# Mutations in a Minibinder Against a Mesorhizobium SgcJ/EcaC Family Oxidoreductase

A phenylalanine on a target loop marked one side of the binding site, beside strands bearing both hydrophobic and polar side chains. The target was an SgcJ/EcaC family oxidoreductase from Mesorhizobium, and the binder was a 66-residue protein that met it with two helices and their connecting loop.

Target sequence: MAQPTENIRDVLQKANDGWNSAFNSGNADAVAALYTPDAVVLPSTHSFVRGTGAIKDFWKELISAGVGNHGIELVDAVAAGDIAYATGKWSAEGGETQRYEGSIVTIFRRETDGSWRVCLHTWN

Starting binder sequence: SEYLAMLLEDLEIAQEVLQELQDHYAAMQAAGLDDEESNAFIRQKIRDATEYIPELKRMIEEEENN

Predicted structure:
Amino acid sequence: MAQPTENIRDVLQKANDGWNSAFNSGNADAVAALYTPDAVVLPSTHSFVRGTGAIKDFWKELISAGVGNHGIELVDAVAAGDIAYATGKWSAEGGETQRYEGSIVTIFRRETDGSWRVCLHTWN
Amino acid sequence: SEYLAMLLEDLEIAQEVLQELQDHYAAMQAAGLDDEESNAFIRQKIRDATEYIPELKRMIEEEENN
């Protein structure tokens, strides 16, 4: 497939939309499928979640706790070959009416099938 | 103990993640990502991992001496 050299921002916006849709549908398997096998999630300073199995369990817990309505406002997008970097502002709702937001960096790797999967996912 | 095994695994992962963050930060700079907020955020994540590693080593030592 053609390299997304002109419009990496649109490519990463679509990837973020896919991730948000999978999470907001409550489908932990679909969420985990969007990561590389060796991906890492850094949800806090001292917590590292490595590998698609552990990442699935991590997101499943949040979904079960009622976290939803997740969104990302994309700020910047850059690419270097098969790696791309998206920066943004995330938001979510948890519990009854709690709303959360922060900064997020998502690092994507382009797979041989042309899809972009998350290899590093971190927020504050 | 199970706790010690957890700490040793966390240390291994933290060391790998620190290297990955440093490599990615350098690549982001080379690719021209100049968003000041994102750069500062990634630098803070690198600092946090850097500071966490010796903390884990101390916790491992304490657990091994227990």
């Amino acid at each position: 497939m053609a390299q997304p050299t002109e419009n990496i921002r649109d490519v990463l916006q679509k990837a973020n939309d896919g991730w948000n849709s999978a999470f907001n549908s409550g489908n932990a398997d679909a969420v985990a499928a969007l990561y590389t096998p060796d991906a890492v999630v850094l949800p806090s300073t001292h917590s590292f979640v490595r590998g698609t199995g552990a990442i699935k369990d991590f997101w499943k817990e949040l979904i079960s706790a009622g976290v939803g309505n997740h969104g990302i406002e994309l700020v910047d997008a850059v690419a270097a070959g098969d790696i791309a970097y998206a920066t943004g502002k995330w938001s979510a709702e948890g519990g009854e009416t709690q709303r959360y937001e922060g900064s997020i960096v998502t690092i994507f790797r382009r797979e041989t099938d042309g899809s972009w999967r998350v290899c590093l996912h971190t927020w504050n | 103990s199970e706790y010690l095994a957890m700490l040793l695994e966390d240390l291994e992962i933290a060391q790998e993640v620190l290297q990955e963050l440093q490599d990615h930060y350098a690549a982001m700079q080379a690719a021209g990502l100049d968003d000041e907020e994102s750069n500062a955020f990634i630098r803070q994540k690198i600092r946090d991992a850097t500071e966490y590693i010796p903390e884990l080593k101390r916790m491992i030592e304490e657990e091994e001496n227990n």

All structures and binding effects described here were computed, not measured. Each mutant was compared with the parent sequence, meaning the best design up to that point, and all mutations were in the binder.

## I13E/F41Q

Predicted binding by the I13E/F41Q mutant trailed far behind that of the parent sequence. Ile13, on helix 1, had rested against target Phe48, while Phe41, on helix 2, had lain across target Ile104, Val105, Thr122, Trp123 and Asn124. The mutant could not be placed reliably. Polar side chains probably suited these packing sites poorly, although neither mutation could be blamed alone.

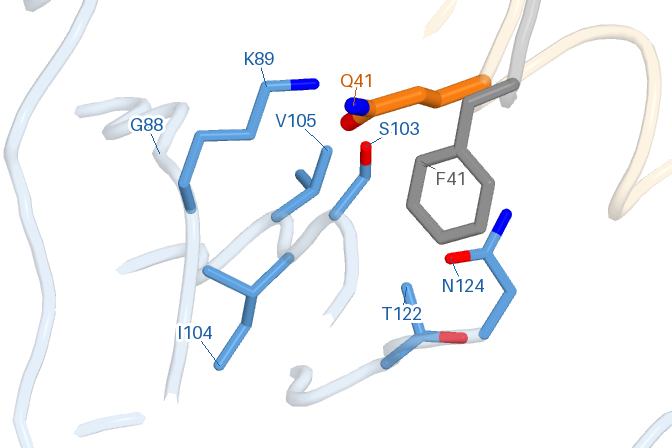
F41Q is overlaid on the parent's pose, with the old side chain gray, the new one orange and target residues, including Val105 and Thr122, blue. Dashes in these pictures mark polar contacts in a single prediction; some don't hold up in repeat predictions, and the text doesn't count them.

## L21Y/F41A

As for L21Y/F41A, the binder ended up with far weaker predicted binding. Leu21, on helix 1, had touched target Leu120, and the mutant had no dependable binding geometry. Alanine removed the ring at position 41, and tyrosine may have crowded position 21.

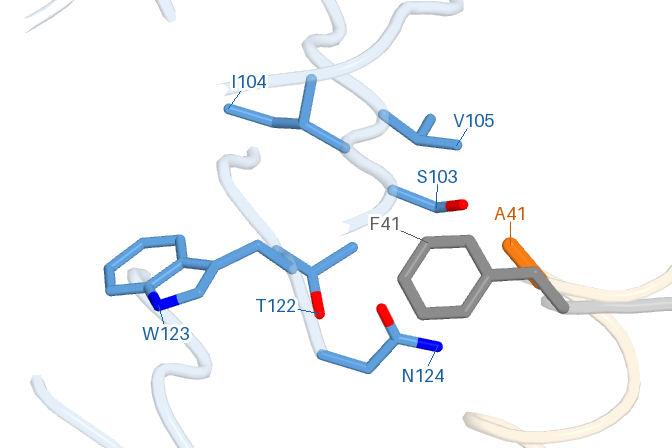
F41A is overlaid on the parent's pose beside target Ile104, Val105 and Trp123.

## D34N/D48N

In the model, D34N/D48N seemed favorable to binding, and this mutant became the parent sequence. Asp34, in the binder loop, had sat near the likewise negative target Asp76. Neutral Asn34 made a backbone hydrogen bond to that residue, presumably with less repulsion. Asn48, on helix 2, preserved the contact with target Thr45, while binder Asp35 replaced Ser38 as the hydrogen-bond partner of target Thr87.

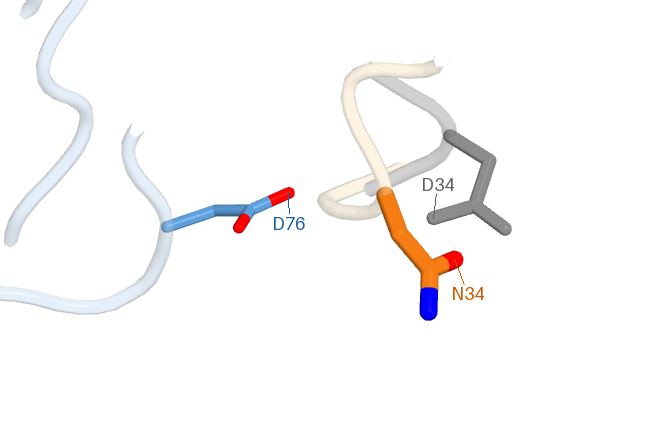
D34N is shown beside target Asp76.

## I42L/N48D

Carrying I42L/N48D, the modelled complex appeared about as stable as that of the parent sequence, which was retained. Leucine met target Val105 from helix 2 as isoleucine had. Asp48 left target Thr45 and only grazed His46. Tolerance of this reversal suggested that D34N had supplied most of the preceding gain.

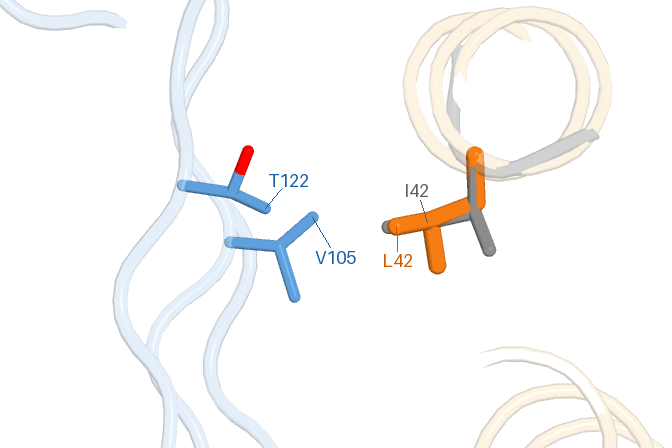
I42L is shown with target Val105 and Thr122.

## F41K

Computed binding by the F41K mutant fell far below that of the parent sequence. Phe41 had covered target Ser103 to Val105 and Thr122 to Asn124, and with lysine no reliable complex emerged. This single mutation isolated the position's importance: a flexible, charged chain apparently could not replace a flat, nonpolar ring.

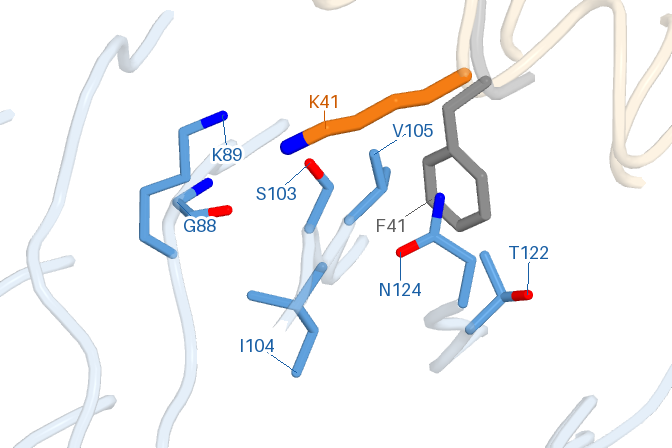
F41K is overlaid on the parent's pose near target Lys89, Val105 and Thr122.

## L21K/F41Y

With L21K/F41Y, the binder was predicted to bind far worse. Leu21 had nestled against target Leu42 and Leu120, where burying a lysine would probably be costly. Tyrosine kept the ring at position 41 but added a hydroxyl needing room and a partner. With the mutant's placement uncertain, either mutation could have been responsible.

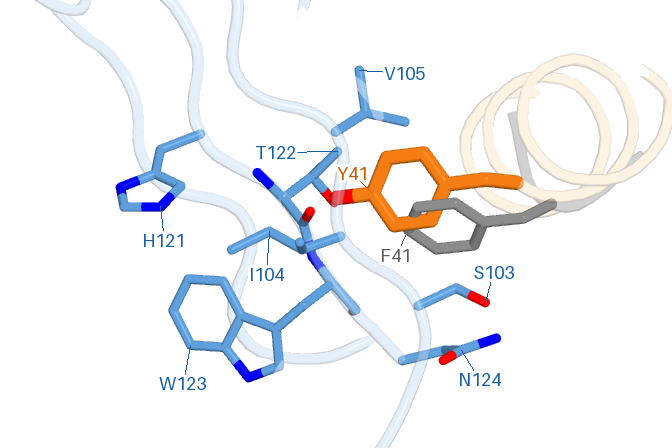
F41Y is overlaid on the parent's pose near target Val105, Thr122 and Trp123.

## I13R/E37R

Placed in the parent sequence, I13R/E37R seemed highly unfavorable to predicted binding. Glu37, on helix 2, had formed a salt bridge with target Lys89 and a hydrogen bond to Ser103. Arg37 instead set a positive charge beside that lysine, while Arg13 scarcely reached target Phe48. Repulsion and lost packing probably both contributed, and hydrogen bonds to target Tyr85 and Asp76 also disappeared.

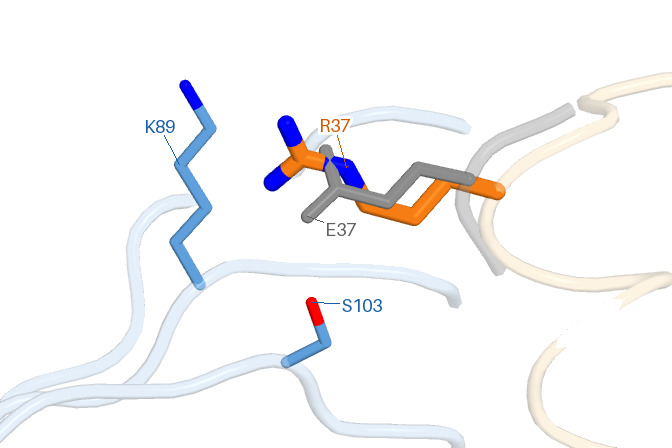
E37R is shown with target Lys89 and Ser103.

## I42V

With I42V, the computed complex looked about as stable as before, and the parent sequence stayed unchanged. The smaller valine still reached target Val105. Together with the leucine result, this suggested that position 42 accepted several aliphatic shapes.

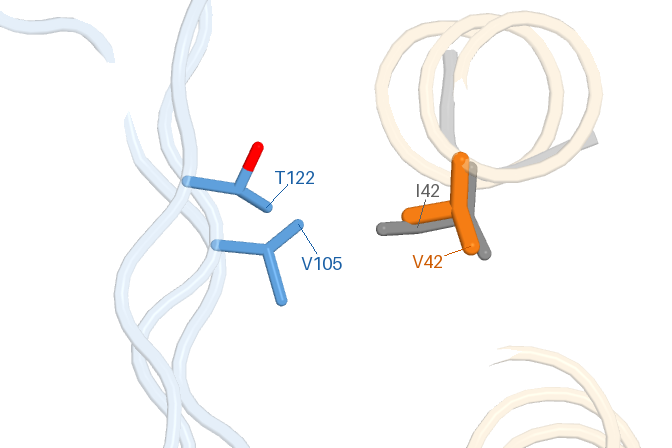
I42V is shown with target Val105 and Thr122.

## N34R/D35N

Predicted binding by the N34R/D35N mutant lagged behind that of the parent sequence. Arg34 lost the backbone hydrogen bond to target Asp76 and, despite its opposite charge, found no lasting partner. Asn35 bonded to Asp76 but gave up target Val75 and Thr87. The exchange apparently left the loop less well anchored.

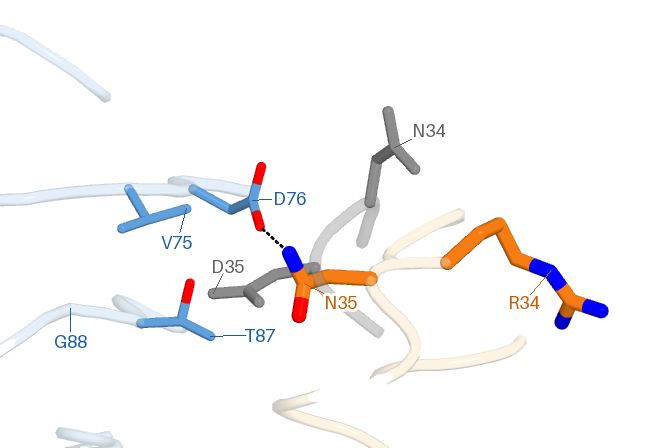
N34R and D35N are shown with target Val75, Asp76 and Thr87.

## H24Y/A27I

As for H24Y/A27I, the binder ended up binding far worse in the model. Both helix 1 residues had leaned on target Tyr85, with His24 also hydrogen-bonding to it. Tyr24 kept target Ile107 but otherwise turned to Ile83, Cys119 and Leu120, while Ile27 merely brushed target Ala80. The larger pair may have been too bulky to sit against Tyr85.

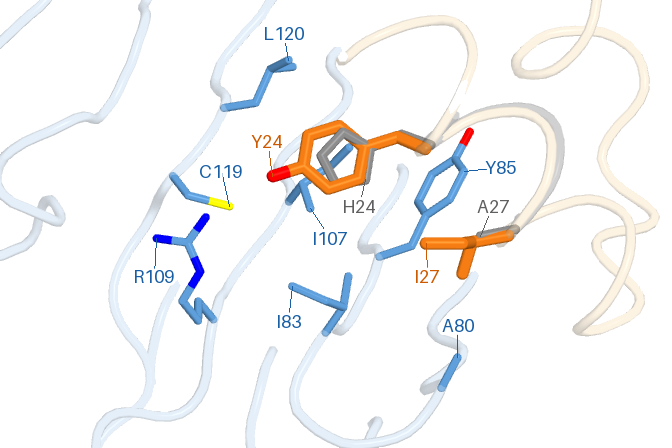
H24Y and A27I are shown with target Ala80, Tyr85, Ile107 and Leu120.

## L21I/L33A

L21I/L33A seemed inconsequential for predicted binding and was not carried forward. Ile21 made only glancing contact with target Leu42 and Leu120. In the loop, Ala33 kept target Val78 and traded Thr87 for Asp76. Nearby hydrogen bonds rearranged, perhaps offsetting the reduced packing.

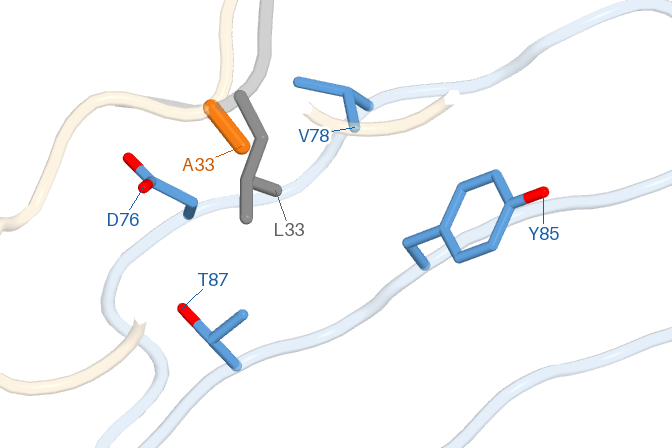
L33A is shown with target Asp76, Val78 and Thr87.

## N66Q

Carrying N66Q, the modelled complex appeared roughly as stable as that of the parent sequence, which was kept. Neither amide at this terminal position engaged the target consistently, so little effect was to be expected.

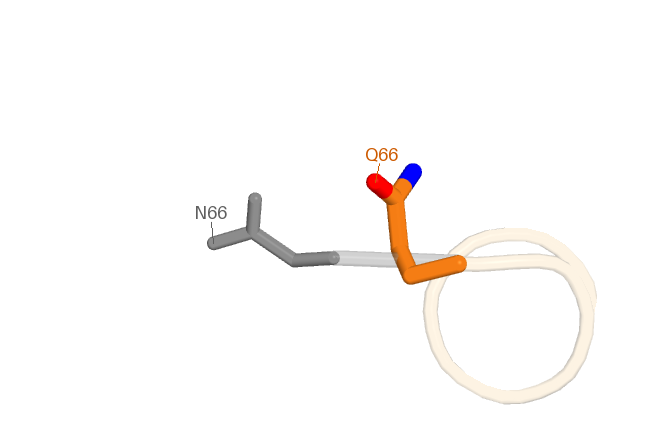
N66Q is shown with no target residue close enough to draw.

## L33F/Y52F

Computed binding by the L33F/Y52F mutant fell far short of that of the parent sequence. Phe33 retained target Val78 and Thr87 and added Asp76, but binder Asn34 and Asp35 lost their hydrogen bonds, as though the ring had displaced the loop. On helix 2, Phe52 kept target Phe48 but lost tyrosine's packing against target His46 and its hydrogen bond to that residue's backbone. The two effects could not be separated.

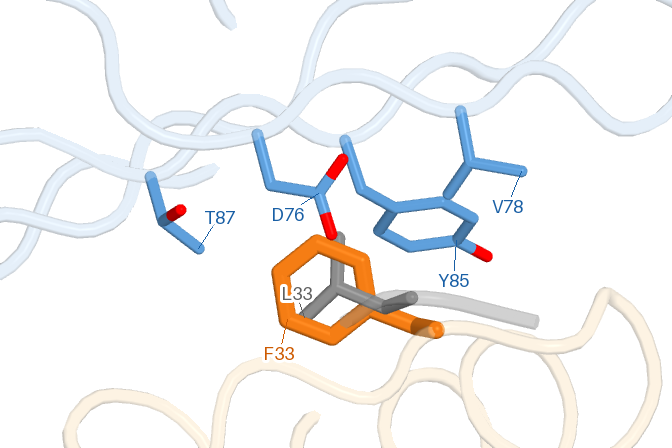
L33F is shown with target Asp76, Val78 and Thr87.

## E20M

With E20M, the binder ended up with better predicted binding and became the parent sequence. Glu20, on helix 1, had formed a salt bridge with target Arg50, whereas methionine lay against target Ile107 and Leu120. The binder shifted, bringing its Ile13 onto target Val40 and its Asp23 onto target Tyr85, while its His24 switched its hydrogen bond from target Tyr85 to the Ala86 backbone. Hydrophobic burial and the new fit apparently outweighed the lost ion pair.

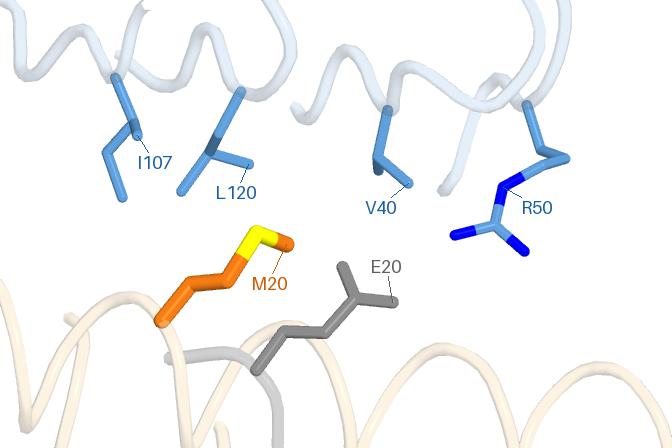
E20M is shown with target Val40, Arg50, Ile107 and Leu120.

## I42V/A49Q

Placed in the parent sequence, I42V/A49Q seemed favorable to predicted binding, and both mutations were carried forward. Ala49, on helix 2, had lacked a stable contact, but the longer glutamine hydrogen-bonded to the backbone of target Thr45 and rested against Phe48. Val42 loosened its contact with target Thr87 and Val105. Gln49 was the likelier source of the gain because I42V alone had been neutral, albeit before the binder shifted.

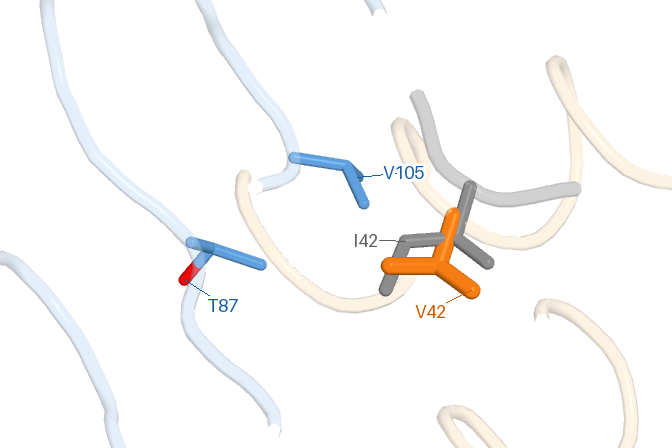
I42V is shown with target Thr87 and Val105.

## D10E/H24N

Carrying D10E/H24N, the modelled complex appeared far less stable than that of the parent sequence. His24 had contacted target Tyr85, Ala86 and Val105, whereas Asn24 reached only Ile107. Earlier in helix 1, Glu10 retained little of aspartate's contact with target Phe48, and binder Ile13 and Ala14 also lost packing. Either mutation may have unseated the helix.

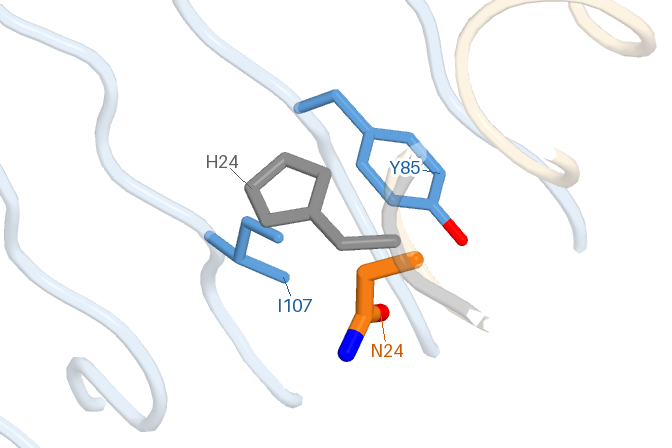
H24N is shown with target Tyr85 and Ile107, with the old binder overlaid on the new pose.

## D34N/D48N/E20M/I42V/A49Q and the target's preferences

The best design overall combined D34N/D48N, E20M and I42V/A49Q. Its interface was modelled with confidence, and its predicted binding far surpassed that of the start.

Final binder sequence: SEYLAMLLEDLEIAQEVLQMLQDHYAAMQAAGLNDEESNAFVRQKIRNQTEYIPELKRMIEEEENN

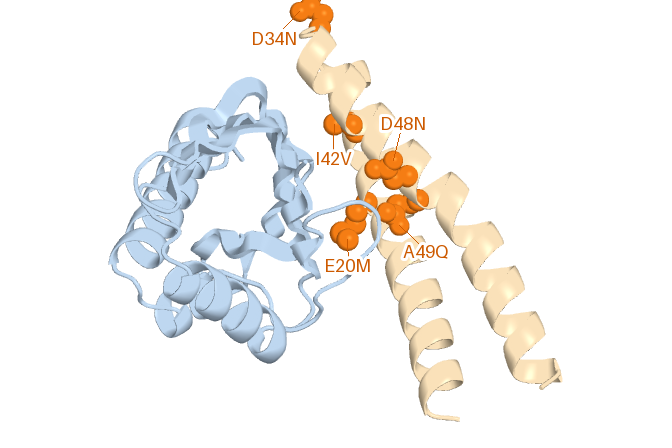
The final complex is shown with the target pale blue, the binder pale orange and side chains differing from the start as orange spheres.

The predictions most clearly favored phenylalanine at binder position 41, against the target surface around Val105 and Trp123. They also favored Met20 against target Leu120 and, on evidence from paired mutations, neutral Asn34 in the loop by target Asp76 and Gln49 reaching the target Thr45 backbone.

Other paired mutations supported keeping binder positions 13 and 21 aliphatic, His24 beside target Tyr85, Glu37 opposite target Lys89, and Tyr52 against target His46 and Phe48. Binder position 42 tolerated isoleucine, leucine or valine. The predictions disfavored every tested replacement of Phe41, along with mutants that put charge on hydrophobic contacts, set a positive residue beside target Lys89, or added bulk at binder positions 24, 27 and 33.